Side-chain substitutions in a minibinder against a Flavobacteriaceae tetratricopeptide repeat protein

The target is a tetratricopeptide repeat protein from Flavobacteriaceae. Its binding site spans several helices and the loops between them, mixing aromatic and aliphatic side chains with polar ones.

Target sequence: MKTKLTILFFALSSTLMVAQKKLADKFFENYAYIKATELYQEAVKKGDSSEHVLTRLGDCYYNNSKSKEAALWYGKAVNKYKNVNPEYLFKYIQTLRSLGNYEEADKWLAKF

Starting binder, 89 residues: NLIKKLRRLYEKFFKIEEKLRRKISEVYEEEQEAEENEEENPEGRRRNRKRRRRLRRERKRLQKKLAKIMRKQLRVLRRYLKLKKKAEA

The binder lays two helices across this site. Helix 1 meets the target's Tyr62, Gln94, Arg97 and Ser98 and extends to Ile34. Helix 2 runs from the target's Asn30, Tyr31 and Tyr33 to a hydrophobic patch formed by Phe90, Leu109 and Phe112.

All structures and binding outcomes here are predictions from a modeled interface, not measurements. Each design makes one substitution in the baseline, meaning the best binder so far.

The first design makes Q32E in helix 1, where Gln32 only grazes the target's Ile34. It underperforms the starting binder in silico and is set aside. Glu32 holds no lasting contact with the target, and a negative charge may be less welcome than a neutral amide beside a hydrophobic side chain.

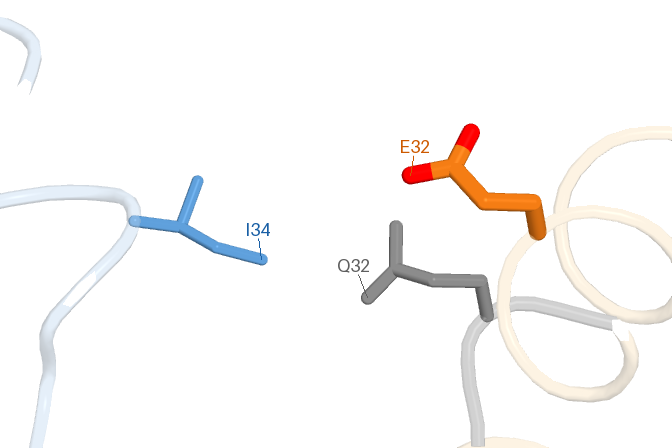
Q32E beside the target's Ile34, with the old side chain in gray, the new one in orange and the target's residues in blue. The close-ups each come from a single predicted structure, whose polar contacts are dashed; the text goes by what most predictions agree on, which may be fewer bonds.

F14L replaces a helix 1 ring that rests against the target's Gln94 and Arg97. The calculation strongly disfavors it, so Phe14 stays. The model cannot place this variant on the target with confidence. Leucine is also hydrophobic, which suggests that the broad, flat face of the ring is what suits these two long side chains.

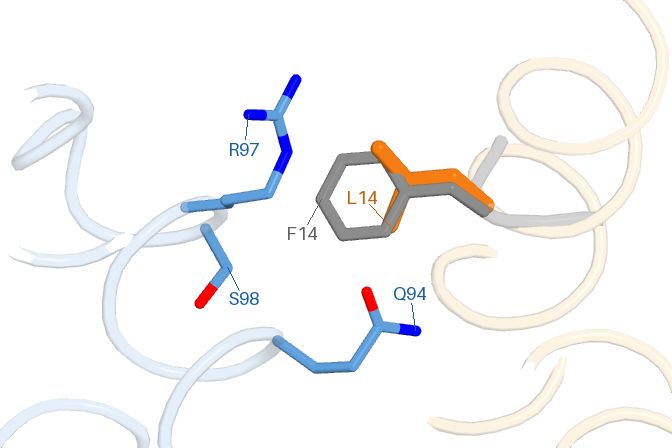
F14L with the target's Gln94, Arg97 and Ser98.

In helix 2, Q63M changes a glutamine that lies against the target's Tyr33 and hydrogen bonds to Asn64 and the backbone of Asn63. This design is predicted to bind more tightly and becomes the baseline. Met63 gives up those hydrogen bonds and nestles among the target's Tyr31, Tyr33 and Asn63, where a flexible nonpolar chain probably suits the two rings better than an amide does.

Elsewhere, the binder's Glu18 gains a hydrogen bond to the target's Ser98, and the binder's Tyr28 gains packing and a backbone hydrogen bond with the target's Tyr33. The binder's Arg21 and Lys64 lose their contacts with the target's Ser67 and Tyr31, respectively.

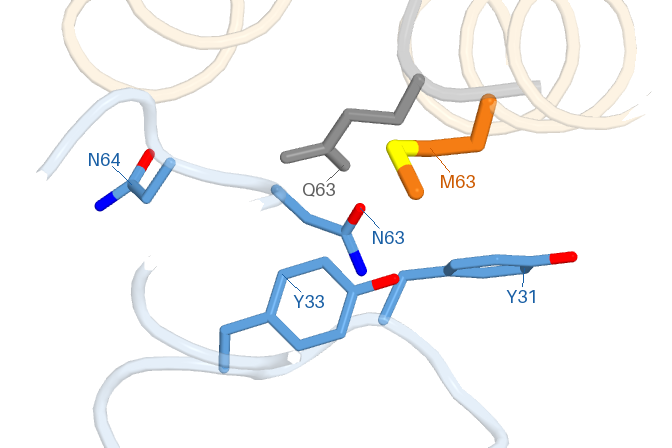
Q63M with the target's Tyr31, Tyr33, Asn63 and Asn64.

M63A puts a methyl group in place of the methionine that touches the target's Tyr31, Tyr33 and Asn63. By the model, the result is far less likely to bind, and Met63 is retained. Ala63 has no stable contact, and the binder shifts. Its Phe14 and Tyr28 find new packing, but its Glu11 and Phe14 leave the target's Arg97, and its Glu18 loses the bond to the target's Ser98. A long side chain at position 63 appears to help hold the whole binder in register.

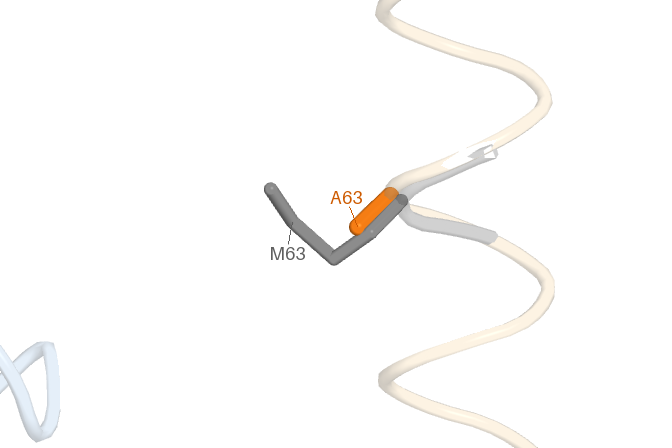
M63A, with the old binder laid onto the new pose.

Y28D alters a helix 1 tyrosine that contacts the target's Tyr33, Ile34 and Asn64 and hydrogen bonds to the backbone of the first two. Predicted binding is weaker, and the baseline stands. Asp28 still touches Ile34 and forms a hydrogen bond to Asn64, but the backbone bonds and the Tyr33 packing are gone. The binder's Arg56 also loses its bond to the target's Asn30 backbone. Aspartate is probably too short to cover the same surface.

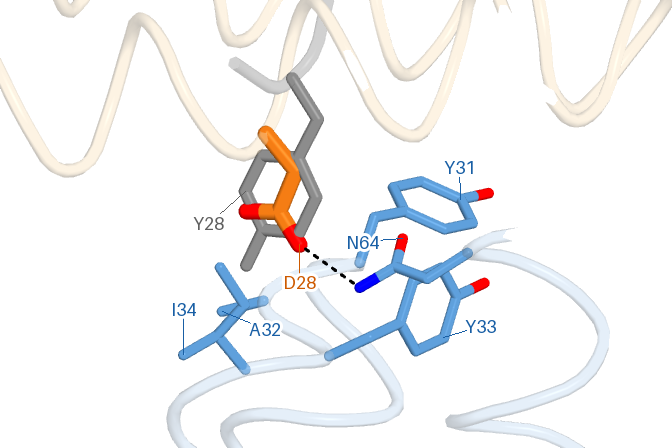
Y28D with the target's Tyr31, Ala32, Tyr33, Ile34 and Asn64.

E18Q neutralizes the helix 1 glutamate that hydrogen bonds to the target's Ser98. It outperforms the baseline in silico and is carried forward alongside Q63M. Gln18 keeps the same bond, while the binder's Phe14 loses its packing against the target's Gln94. These contacts do not explain the gain, though a neutral amide may cost less to withdraw from water than a carboxylate.

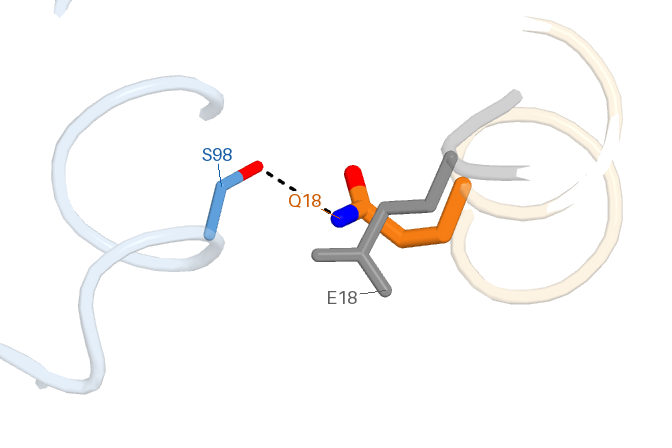
E18Q beside the target's Ser98.

L77F places an aromatic ring in helix 2, where Leu77 sits against the target's Phe90 and Leu109. The design is predicted to bind much more weakly and is dropped. No reliable binding arrangement emerges. The patch is hydrophobic, so the likely difficulty is finding room for a larger, more rigid side chain.

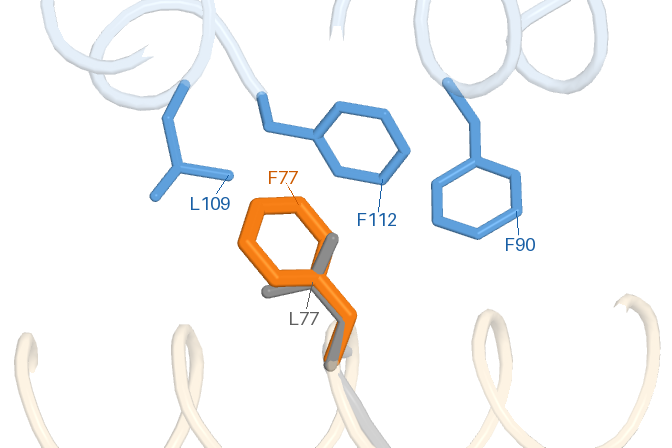
L77F laid onto the earlier design's pose, with the target's Phe90, Leu109 and Phe112.

One position along, R78M replaces an arginine that only brushes the target's Pro86 and Phe112. The calculation disfavors the change, and Arg78 remains. Met78 does settle against Phe112, and the binder's Lys85 gains a hydrogen bond to that residue's backbone, but the binder's Tyr10 loses its bond to the target's Arg97. That loss may outweigh the added contacts at the edge of the site.

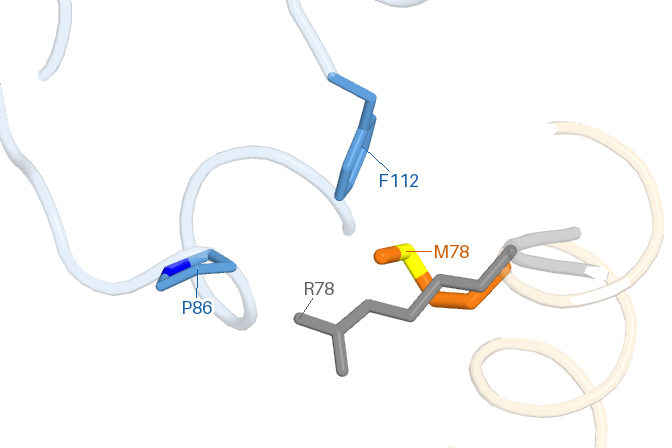
R78M with the target's Pro86 and Phe112.

E17I puts a branched hydrophobic residue in helix 1, where Glu17 hydrogen bonds to the target's Tyr62 and Gln94. It underperforms by a wide margin in silico and is not kept. The model is unsure where this binder sits. Isoleucine's side chain can accept neither hydrogen bond, so it would probably leave two polar target groups without a partner.

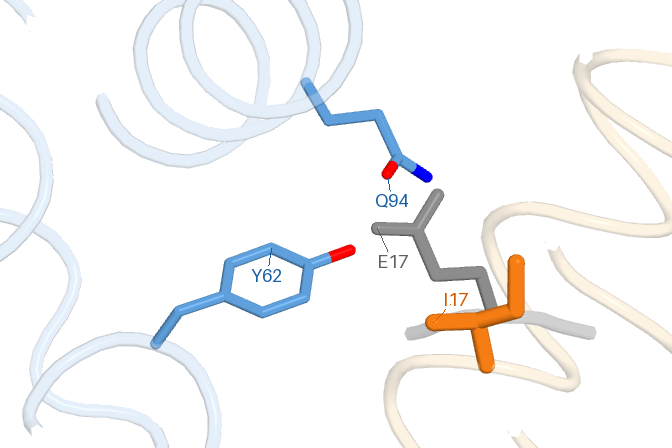
E17I with the target's Tyr62 and Gln94.

R21K exchanges one positive residue for another in helix 1. In the current baseline, Arg21 lies along the target's Tyr62, makes backbone hydrogen bonds with Tyr62 and Ser65, and also bonds to Ser67 and Ser98. The lysine version is much less likely to bind, by the model, so arginine stays. Its placement on the target is uncertain. Charge alone seems insufficient, as a single amine cannot reach as many partners as a broad guanidinium group.

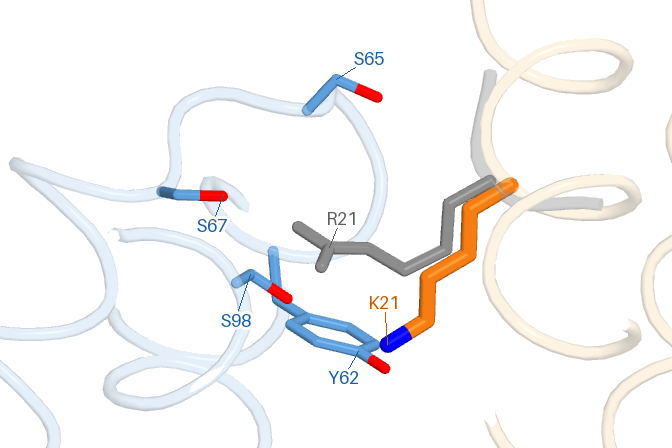
R21K laid onto the earlier design's pose, with the target's Tyr62, Ser65, Ser67 and Ser98.

R56Q changes a helix 2 arginine that hydrogen bonds to the backbone of the target's Asn30. The design is predicted to bind more weakly, leaving the baseline as it is. Gln56 makes no persistent contact, presumably because the shorter side chain does not span the gap.

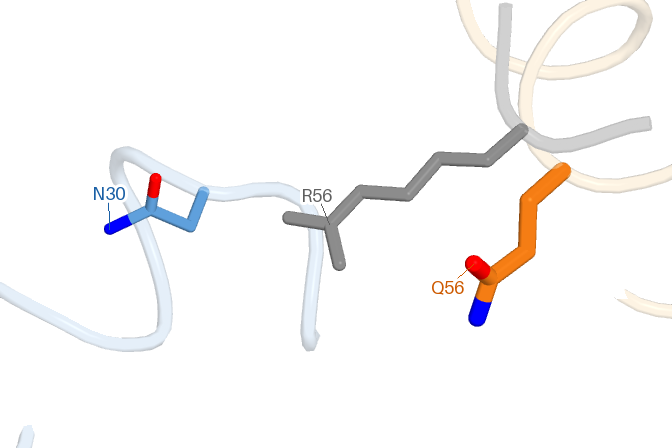
R56Q beside the target's Asn30.

R56A substitutes alanine for the same arginine, the partner of the target's Asn30 backbone. It is heavily disfavored by the calculation, and Arg56 is kept. Ala56 likewise has no lasting contact, and the binder's Tyr28 also loses its packing against the target's Tyr33. Both substitutions point to a need for reach, and the extra loss may be why alanine costs more.

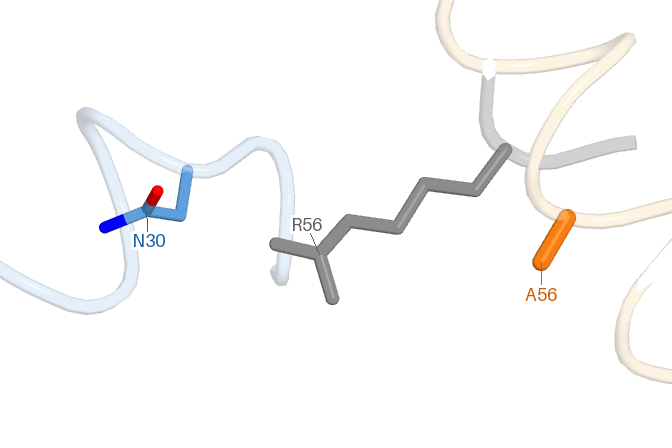
R56A beside the target's Asn30.

L74Q introduces an amide in helix 2, where Leu74 presses against the target's Phe90 and Phe112. In silico it greatly underperforms the baseline and is discarded. The model finds no dependable pose. Glutamine is close to leucine in size, so the likely cost is burying a polar group against two nonpolar rings.

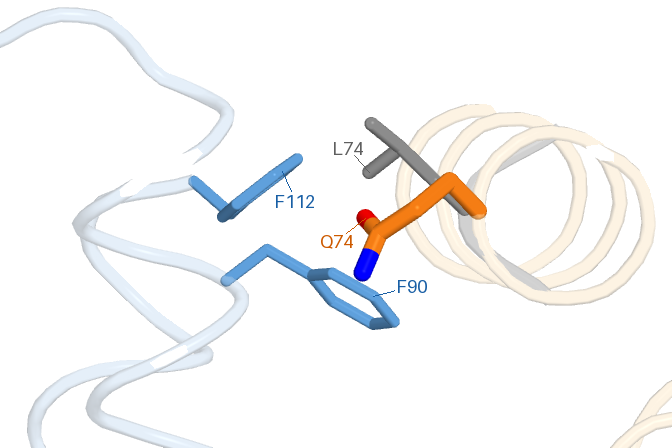
L74Q laid onto the earlier design's pose, with the target's Phe90 and Phe112.

Y10F removes the hydroxyl from a helix 1 tyrosine that hydrogen bonds to the target's Gln94 and Arg97 and leans on Arg97. Binding is predicted to be far weaker, and Tyr10 stays. The variant cannot be positioned with confidence. Since the ring is unchanged, the hydroxyl's hydrogen bonds are probably what is missed.

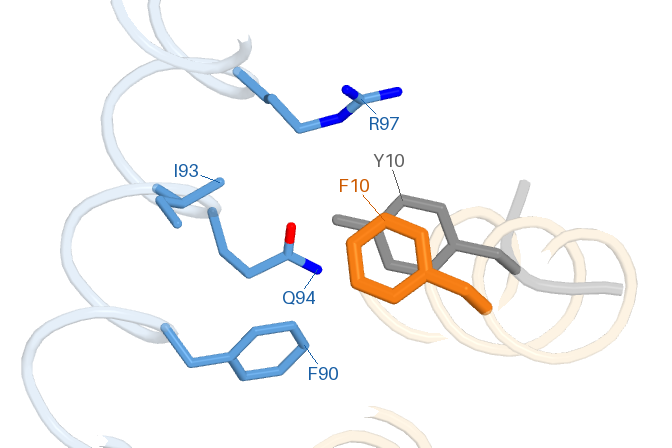
Y10F with the target's Phe90, Ile93, Gln94 and Arg97.

Y10Q offers a polar side chain without a ring, where Tyr10 meets the target's Gln94 and Arg97. The model rates it far less likely to bind, and the baseline is unchanged. Gln10 touches and hydrogen bonds to Gln94, but the binder shifts. Its Glu11 and Phe14 lose the target's Arg97, and its Glu17 loses the bond to the target's Gln94, while its Arg7 and Phe14 pick up other packing. Taken with Y10F, this suggests that position 10 needs both the ring and its polar tip.

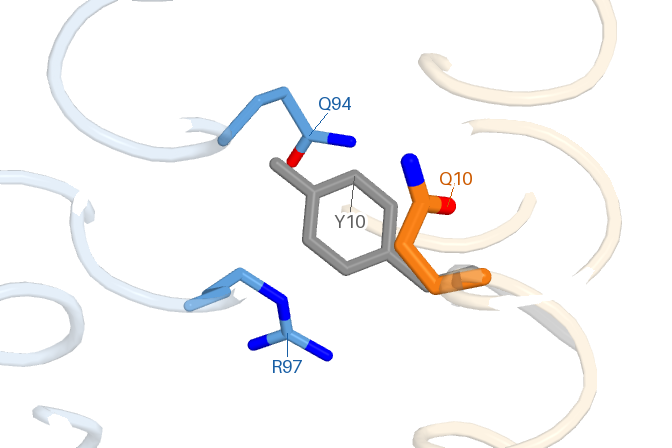
Y10Q with the target's Gln94 and Arg97, the old binder laid onto the new pose.

R21Q puts a neutral amide in place of the arginine that links the target's Tyr62, Ser65, Ser67 and Ser98. The calculation strongly disfavors it, and Arg21 is retained. No trustworthy pose results. Lysine keeps the charge and glutamine can still donate hydrogen bonds, yet neither serves, so the site seems to call for arginine's combination of length and multiple donors.

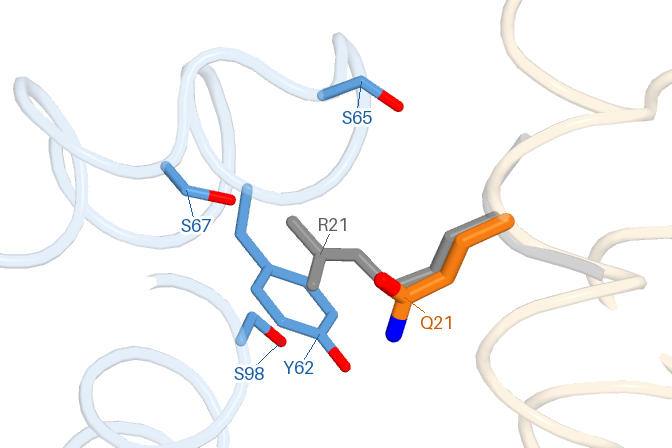
R21Q laid onto the earlier design's pose, with the target's Tyr62, Ser65, Ser67 and Ser98.

L77V shortens the helix 2 leucine that contacts the target's Phe90 and Leu109. This design is predicted to bind more tightly and becomes the baseline. Val77 keeps only the Phe90 contact, and the binder's Tyr10 now packs against that ring too. A smaller residue may let Phe90 fit more closely between the binder's helices, a reading that also fits the result for the bulkier L77F.

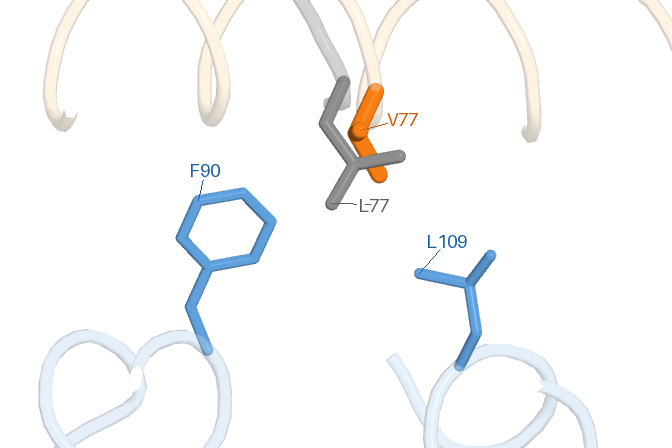
L77V with the target's Phe90 and Leu109.

The best design overall combines E18Q, Q63M and L77V. It far outperforms the starting binder in silico, and its interface is predicted with confidence.

Final sequence: NLIKKLRRLYEKFFKIEQKLRRKISEVYEEEQEAEENEEENPEGRRRNRKRRRRLRRERKRLMKKLAKIMRKQLRVVRRYLKLKKKAEA

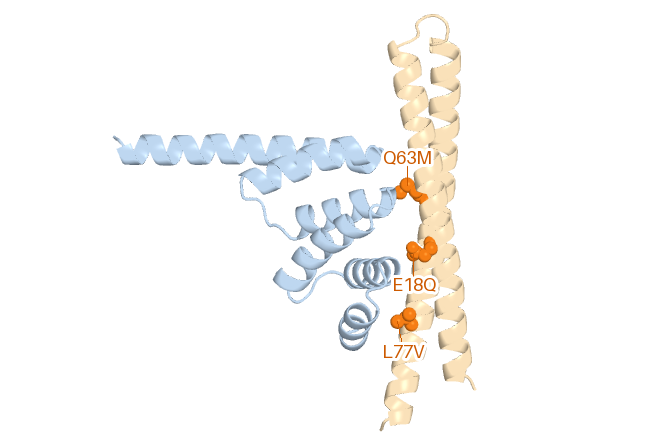
The whole final complex, with the target in pale blue, the binder in pale orange and the side chains that differ from the start as orange spheres.

On helix 1, the predictions favor specific polar and aromatic side chains. The binder's Tyr10 supplies a ring and hydroxyl for the target's Gln94 and Arg97, and its Phe14 a flat face for Arg97. Its Glu17 bonds to the target's Tyr62 and Gln94, its Arg21 spans Tyr62 and the nearby serines, and its Tyr28 covers the target's Tyr33 and Ile34. Glutamine is preferred to glutamate at binder positions 18 and 32.

On helix 2, the predictions favor a long arginine at 56 for the target's Asn30 backbone and methionine at 63 for its Tyr31 and Tyr33. Around the target's Phe90, they favor leucine at 74 and a compact valine at 77. The binder's Glu11, Arg59, Lys60, Met70, Gln73 and Leu81 also make contacts, but no substitution tests them. The changes to avoid, by the model, are added bulk at 77, a polar residue at 74, a hydrophobic one at 17, short side chains at 28, 56 or 63, and even conservative-looking replacements at 10, 14 and 21.